# Mutating a minibinder against GldD

The starting design was a helical minibinder of 93 residues with no reliably predicted position on its target, the gliding motility lipoprotein GldD from Bacteroidota. Every structure described here, and every gain, loss or lack of change in binding, was computed rather than measured.

Target sequence: MRLLLLFTVIITVASCAEPTYTPKPPTYLRLELPEPNYVEYADSCPYTFEISNLYTVENAPDQTDGTCHKRINLGPLNGMAYIRYWDMTQPLSYYVNSANDEIDRHKLKANNIVDERIIRPEDRVFGSFFELQGDVATPFQFYLTDSTSRFLYCEVLFNSTPNYDSLRPSLNYVKRDLEKFMTTLKWE

Starting binder: SEEEEEEREELKEVLEKLKEMTEKYKESGGKAKIDKKEFLKLLKKLMKYLKKHDKKEYEFVKALYKEVDSDDVSQRTLDMIVSVLIGLIEELL

The two are predicted to dock like this:
């Protein structure tokens, strides 16, 4: 009787202790993505950042007026990050409200919204990152600012029709690369 | 100097009050309201110190002061300004 009760208690405790290990996510066989190798990008624009060496920085269309807008081709991830940059000529509230209004327009199809603050005071980089979960055209948006002089907005668009559940490993891969961008961006 | 020591003690008091207000606001997710008049008063005292000792930071805080003083400052903008000030206060303390 006492030995059987001890045995039962041990089995119960062992069962409760093991379910928390993260299983390896399913291999997304159509996207065998390598470990990222980040490289610095710099040009005449007043900001620098790091991105995956799989990505290509392209000038935005209508770059004829010397603007610092950019497009980042995501290469094998079949998407584009659209960067818009402004030297601020309006109050911070104009840019923050405009960015949040753009994000709000995309929310209509999202099942869930995750947001995060970016706070890098040593480099004067502040902002918000948004992940829209669900069948949305633009699953990632963020903005970065020094709060007084410079504002950068980015949204990511994938070329294929979004299916969140089947694209999740690729989305997590891109999210990590965007986090590298946001943690390495510096104003010049 | 004795004048410089007094100015630093006054700065420390201002920064500690600003820290309390901004951290309460952040920890509440914006539900704990900021007393705008007291907040602007403390920012003005910080600006007085910075104008004498660090012109670059003075201009930075002055720009934030103007945003807070605006009649139409949004919750989204105030959230951003509080995040910026928390970082600045930690650097100055």
């Amino acid at each position: 009787m006492r030995l059987l009760l001890l045995f039962t208690v041990i089995i119960t405790v062992a069962s409760c202790a093991e379910p928390t290990y993260t299983p390896k996510p399913p291999t997304y066989l159509r996207l065998e993505l390598p470990e990222p190798n980040y490289v610095e990008y710099a040009d005449s624009c007043p900001y620098t950042f790091e991105i995956s060496n799989l990505y290509t920085v392209e000038n935005a269309p209508d770059q004829t007026d010397g603007t610092c807008h950019k497009r980042i081709n995501l290469g094998p991830l079949n998407g584009m990050a659209y960067i818009r940059y402004w030297d601020m000529t309006q109050p911070l509230s104009y840019y923050v409200n405009s960015a949040n209004d753009e994000i709000d327009r995309h929310k209509l199809k999202a099942n869930n919204i995750v947001d995060e603050r970016i706070i890098r005071p040593e480099d004067r980089v502040f902002g918000s990152f948004f992940e829209l979960q669900g069948d949305v055209a633009t699953p990632f948006q963020f903005y970065l600012t020094d709060s007084t002089s410079r504002f950068l907005y980015c949204e990511v668009l994938f070329n294929s029709t979004p299916n969140y559940d089947s694209l999740r490993p690729s989305l997590n891969y891109v999210k990590r690369d965007l986090e590298k961008f946001m943690t390495t961006l510096k104003w010049e | 100097s004795e004048e410089e020591e007094e100015e630093r003690e006054e700065l420390k008091e201002v920064l500690e009050k600003l820290k309390e207000m901004t951290e309460k606001y952040k920890e509440s997710g914006g539900k704990a309201k900021i007393d705008k008049k007291e907040f602007l008063k403390l920012l003005k005292k910080l600006m007085k110190y910075l104008k004498k000792h660090d012109k670059k930071e003075y201009e930075f805080v002055k720009a934030l002061y103007k945003e807070v003083d605006s009649d139409d400052v949004s919750q989204r903008t105030l959230d951003m300004i509080v995040s910026v000030l928390i970082g600045l206060i930690e650097e100055l303390l």

## Trial 1: E23→D, M80→T, S83→I

Together, these mutations were predicted to strengthen binding, and the variant became the running best. The binder now had a defined pose. On helix 4, T80 rested against target L92 and V96 and hydrogen-bonded to Y143, while I83 lay against target R117, I119 and F126. D23 made no steady contact. The fit to this largely hydrophobic surface plausibly helped, though no mutation was isolated.

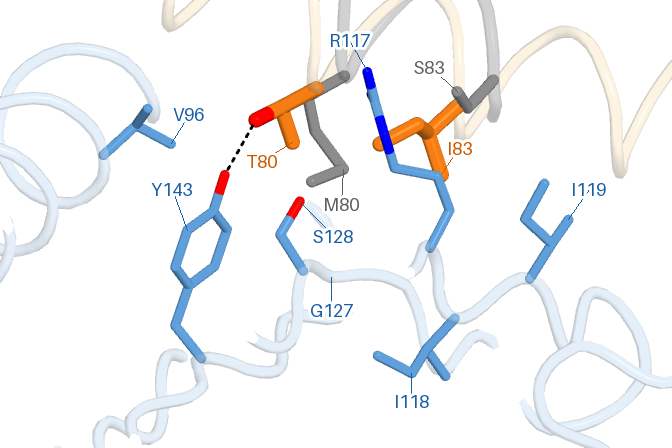
M80→T and S83→I near target V96, R117, I119 and Y143, with old side chains gray, new ones orange and target residues blue. Throughout, dashed lines are the polar contacts of just the one model drawn; the text follows the consensus of the predictions, so the two can differ.

## Trial 2: K26→R

K26→R was predicted to strengthen binding greatly and was carried forward. On helix 1, lysine had only grazed target R117. Arginine packed against it despite their like charges, formed a salt bridge with target D115 and hydrogen-bonded to S128. Binder T22 and D23 also engaged target R117, while binder E91 lost its bridge to target R124. The gain may reflect helix 1 settling in more than a need for arginine itself.

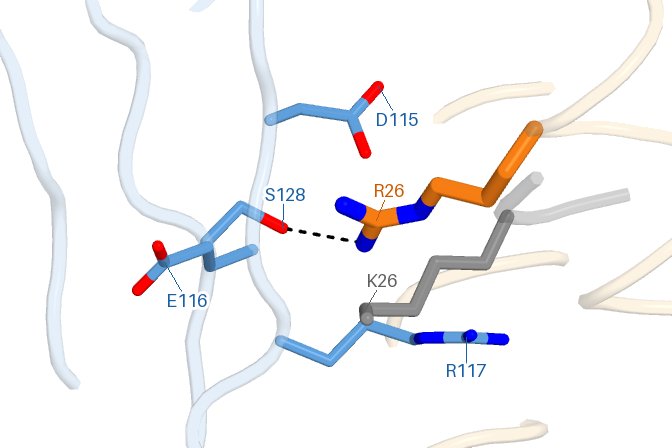
K26→R beside target D115, R117 and S128, with the old binder laid onto the new pose.

## Trial 3: R76→G

Glycine here was predicted to weaken binding sharply. R76, on helix 4, had packed against target V96 and N100 and bridged to D104, whereas glycine hardly reached the surface. Binder D23 and R26 lost their salt bridges too. Removing the side chain probably cost packing, and glycine also tends to loosen helices.

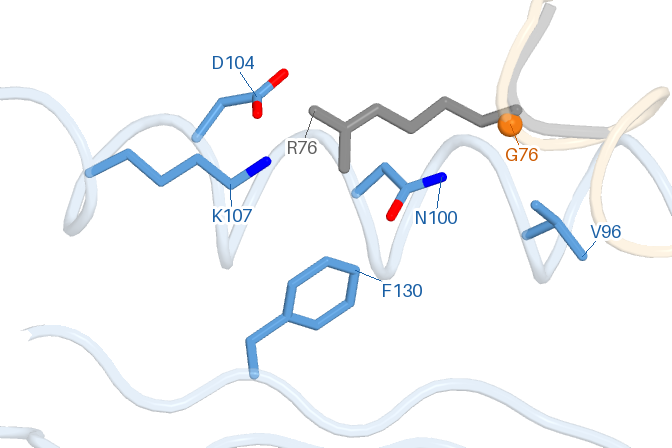
R76→G near target V96, N100 and D104.

## Trial 4: T77→V

T77→V left predicted binding about the same and was not kept. Replacing a hydroxyl with a methyl on helix 4 preserved contact with target S93 and added V96, with no evident benefit.

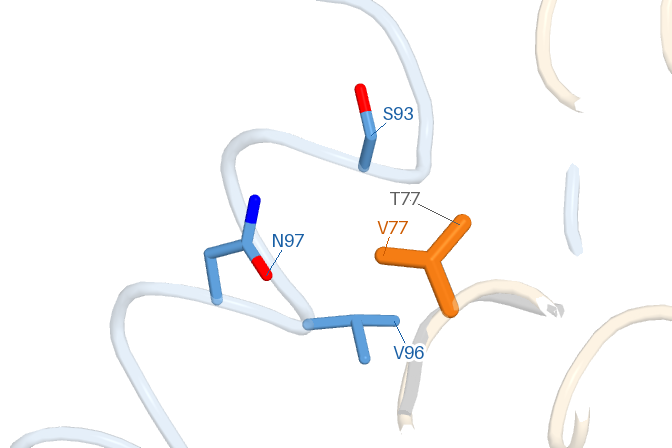
T77→V beside target S93, V96 and N97.

## Trial 5: R76→K

Lysine made little difference to predicted binding, so R76 stayed. Also long and positive, it retained the packing against target N100 and the bridge to D104, although it lost target V96 and approached the like-charged K107.

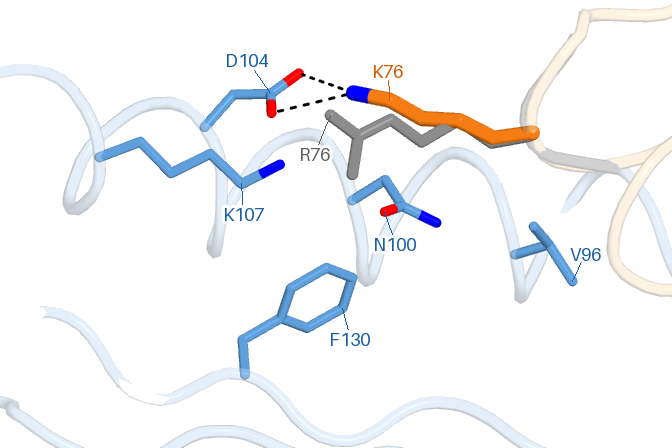
R76→K near target N100, D104 and K107.

## Trial 6: T22→Y, F60→N, T77→Q, I83→Y

This set was predicted to weaken binding severely, and no dependable pose remained. Binder T22 had hydrogen-bonded to target R117, while binder F60, T77 and I83 had all supplied packing. The bulky tyrosines may have crowded the area around target R117, but the cause could not be assigned.

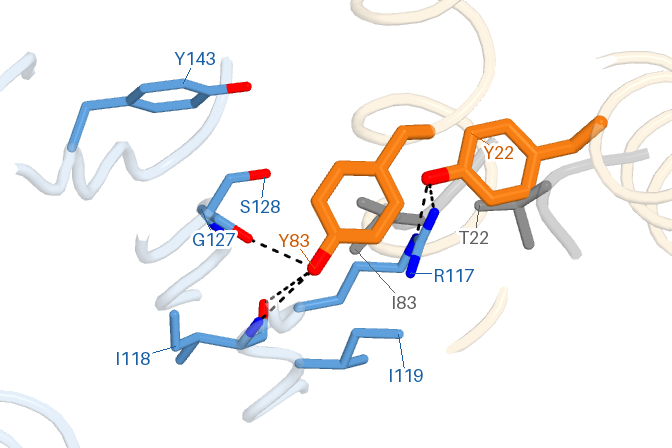
I83→Y and T22→Y with target R117, I119 and S128.

## Trial 7: G29→N, L43→I, F60→I, V82→A

These mutations were predicted to strengthen binding, and all four entered the running best. I60, on helix 3, met target T148 as phenylalanine had, and loop residue N29 brushed target I113. Binder positions 43 and 82 made no steady target contact before or after. Binder R76 switched its bridge from target D104 to D115, and binder R26 gained a hydrogen bond to the backbone of target E116. The mutated residues' own contacts explained little, suggesting an indirect effect.

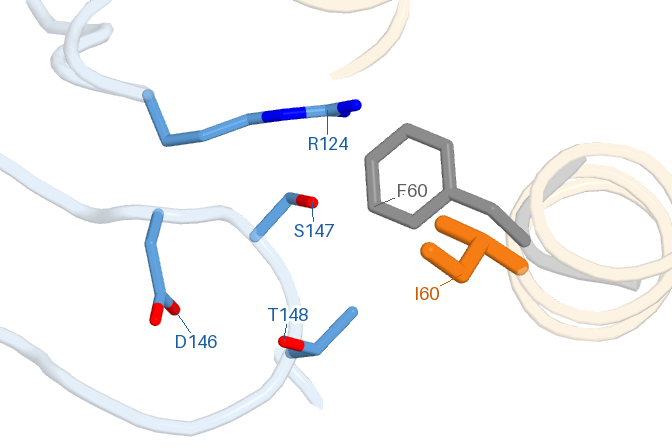
F60→I beside target R124, S147 and T148.

## Trial 8: E57→H, R76→H, E91→R

Predicted binding held level, and the set was not adopted. Binder positions 57 and 76 lost their bridges to target R124 and D115, respectively. However, H76 packed against and hydrogen-bonded to target N100, and R91 touched target E122 as well as P121. Neither bridge appeared indispensable in this combination.

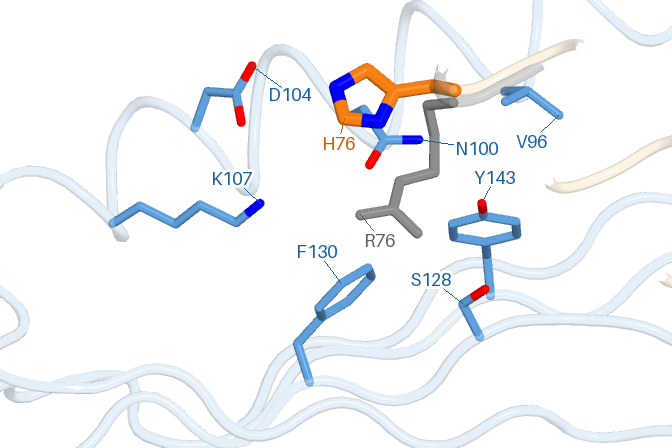
R76→H near target V96, N100, F130 and Y143.

## Trial 9: I60→H, I81→V, I83→M, V84→T

The predicted effect was neutral, leaving the running best unchanged. H60 added a hydrogen bond to target R124, and T84 added one to target S147 while keeping valine's packing. M83 lost target F126, and position 81 still only skimmed target L92. Small gains and losses may have cancelled.

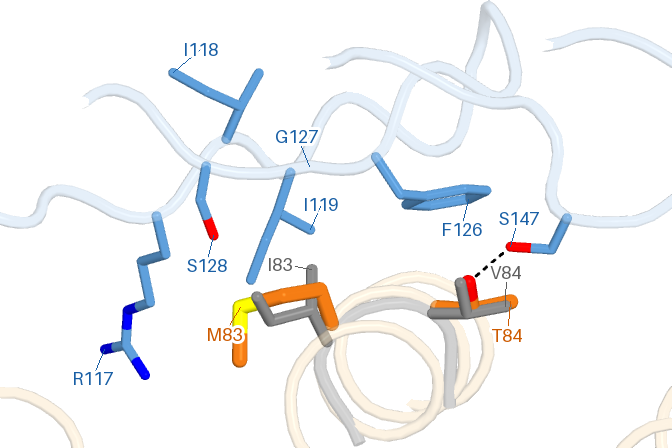
I83→M and V84→T near target R117, I119, F126 and S147.

## Trial 10: E57→Y, I83→W, V84→L, E91→V

This combination was predicted to weaken binding greatly, and the binder could no longer be placed reliably. I83 and V84 had both rested on target F126, E57 had bridged to target R124, and E91 had touched target P121. Enlarging two neighbouring helix 4 residues may have overfilled the interface, though the other mutations could have contributed.

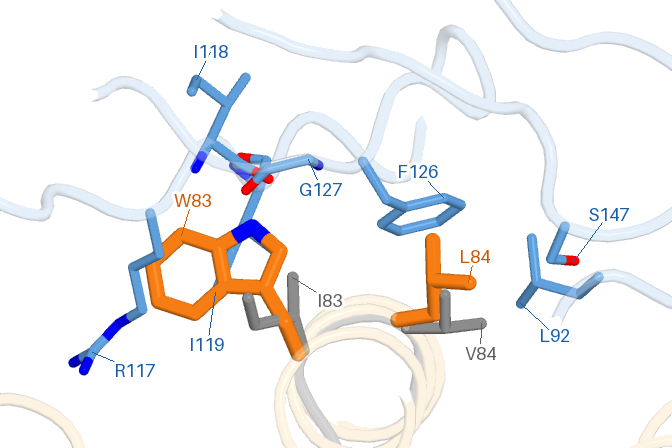
I83→W and V84→L near target I119, F126 and S147, with the variant laid onto the earlier pose.

## Trial 11: E90→H

E90→H had no appreciable effect on predicted binding and was dropped. Glutamate had scarcely reached target I119 and histidine made no steady contact, as suits a position at the edge of the interface.

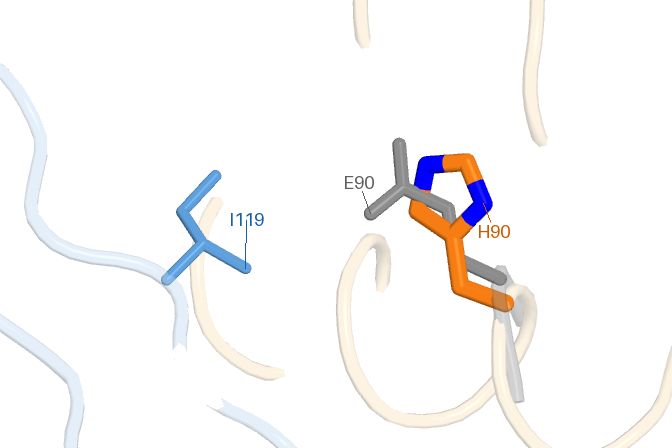
E90→H near target I119.

## Trial 12: R26→M

With methionine, predicted binding was about equal, so R26 remained. M26 preserved the packing against target D115 and R117 but lost arginine's salt bridge and hydrogen bonds. Compensation may have come from removing a positive charge beside target R117, which also gained a bridge to binder D79.

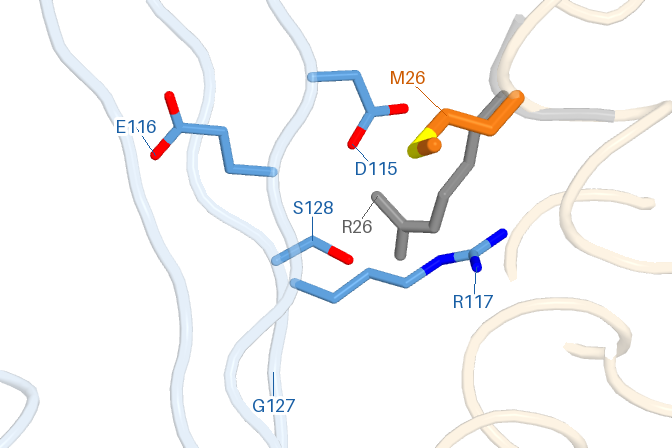
R26→M beside target D115, E116, R117 and S128.

## Trial 13: I83→V, I86→V, E91→D

Shortening these three helix 4 residues left predicted binding essentially unchanged, and none was kept. V83 lost target F126 but still met R117 and I119. V86 stayed on target I119 and D91 on target P121, so most of the packing survived.

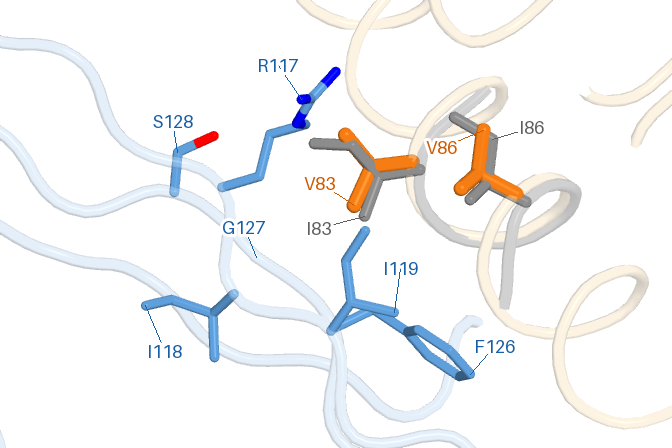
I83→V and I86→V near target R117, I119 and F126.

## Trial 14: R26→K, N29→G, I83→S

These three reversions were predicted to leave binding much as it was, and the running best stood. Unlike the original lysine, K26 now bridged to target D115 and hydrogen-bonded to S128. S83 retained only target I119, and G29 lost a marginal contact. Once the rest of the binder supported the pose, R26 and I83 were apparently replaceable.

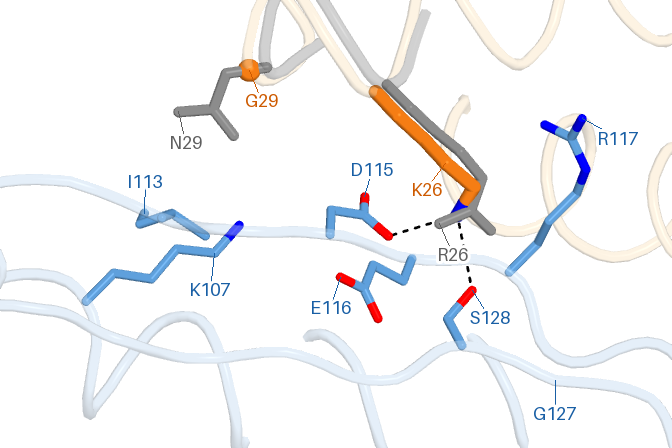
R26→K and N29→G with target I113, D115, R117 and S128.

## Trial 15: I60→Y, R76→T, V84→W, G87→L

These mutations were predicted to weaken binding drastically, leaving no trustworthy pose. Threonine probably could not match the reach of R76 across target V96, N100, F130 and Y143. The other three added bulk where binder I60 had met target T148 and binder V84 and G87 had faced target F126. Lost packing, crowding or both could explain the result.

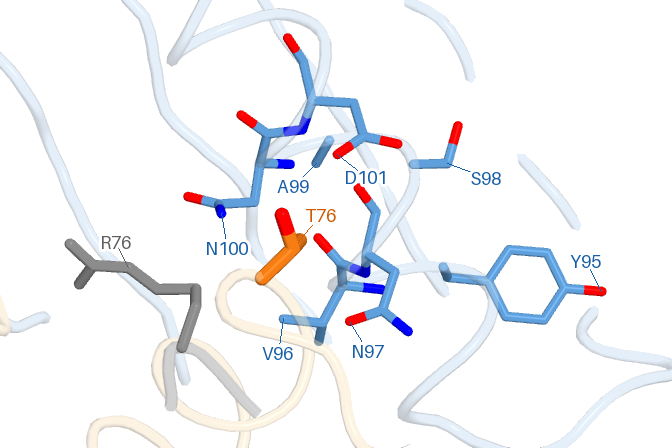
R76→T near target V96, N97 and N100, with the variant laid onto the earlier pose.

## Trial 16: L64→V, T80→Y, E91→M

A large weakening of binding was predicted for this set. Y80 still packed against target V96 and Y143 but lost threonine's hydrogen bond to the latter. V64 lost light contacts with target L92 and S147, while M91 stayed on target P121. Binder R26, E67 and R76 also lost contacts, suggesting that the ring at 80 may have disturbed the surrounding fit, although it was not tested alone.

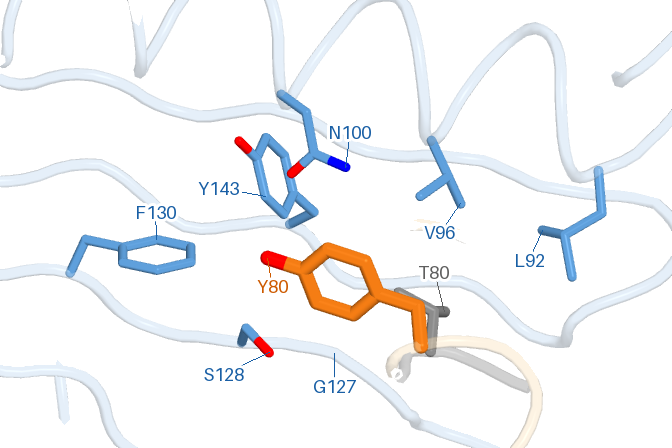
T80→Y among target L92, V96, F130 and Y143.

## Trial 17: D23→V, V84→M, I86→A, E91→Y

This group was predicted to weaken binding substantially. V23 could not keep the bridge to target R117, and A86 no longer reached target I119. M84 added target L92 and Y91 added target E122, but the pose shifted and binder R26 lost its hydrogen bonds. The new packing apparently did not repay these losses.

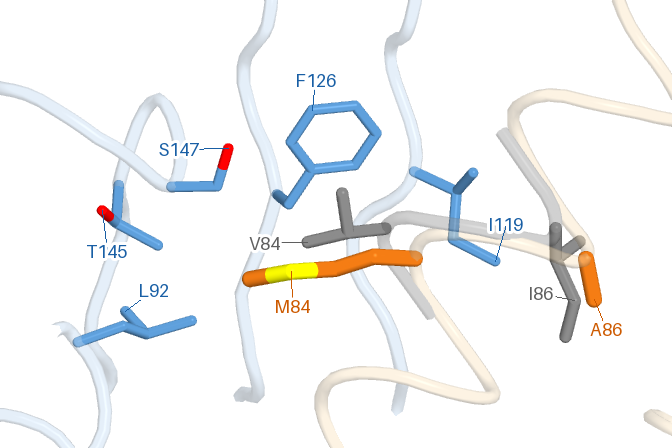
V84→M and I86→A near target L92, I119, F126 and S147.

## Trial 18: E67→W, T77→S, E91→Y

Binding was predicted to weaken greatly with these mutations. E67, on helix 3, had hydrogen-bonded to the backbone of target L92 and S93 and to the S93 side chain. Carboxylates suit the exposed backbone amides at the start of a helix, and tryptophan offered only packing there. S77 traded packing against target S93 for a hydrogen bond to N100, and Y91 added target E122. Losing the glutamate's bonds was a plausible cause, though not an isolated one.

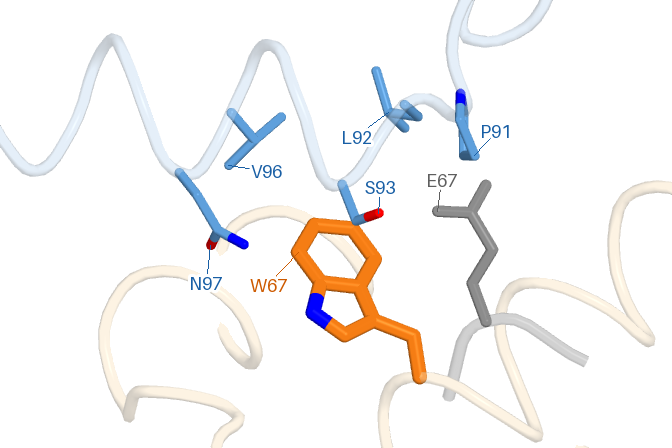
E67→W beside target P91, L92, S93 and V96.

## The final design and what GldD wants

The best design came from trial 7 and was predicted to bind far more strongly than the start, with a confidently modelled interface. It carried E23→D, K26→R, G29→N, L43→I, F60→I, M80→T, V82→A and S83→I.

Final binder: SEEEEEEREELKEVLEKLKEMTDKYRESNGKAKIDKKEFLKLIKKLMKYLKKHDKKEYEIVKALYKEVDSDDVSQRTLDTIAIVLIGLIEELL

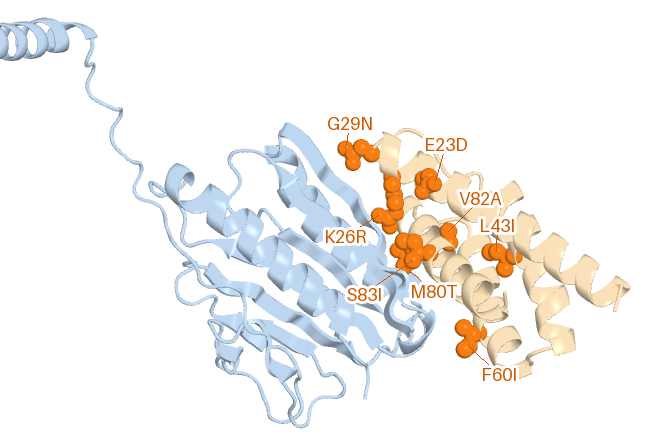
The final complex, with the target pale blue, the binder pale orange and side chains that differ from the start as orange spheres.

The predictions favored laying helix 4 across target V96, I119, F126 and Y143 with modestly sized side chains: threonine at 80 to hydrogen-bond to target Y143, valine or threonine at 84, and isoleucine or valine at 86. Position 83 accepted isoleucine, valine, methionine or serine in the combinations tried. Position 76 appeared to need enough reach to pack against target N100, which arginine, lysine and histidine all provided.

Around that core, the favored design paired binder D23 with target R117 and binder E67 with the backbone of target L92 and S93. Position 26 suited a long side chain against target D115 and R117. Arginine gave a large early gain there, though lysine and methionine served later.

The predictions argued against glycine at 76 and, less certainly because the mutations came in groups, against removing the acids at 23 and 67, placing aromatic rings at 80 or 83, or enlarging 84.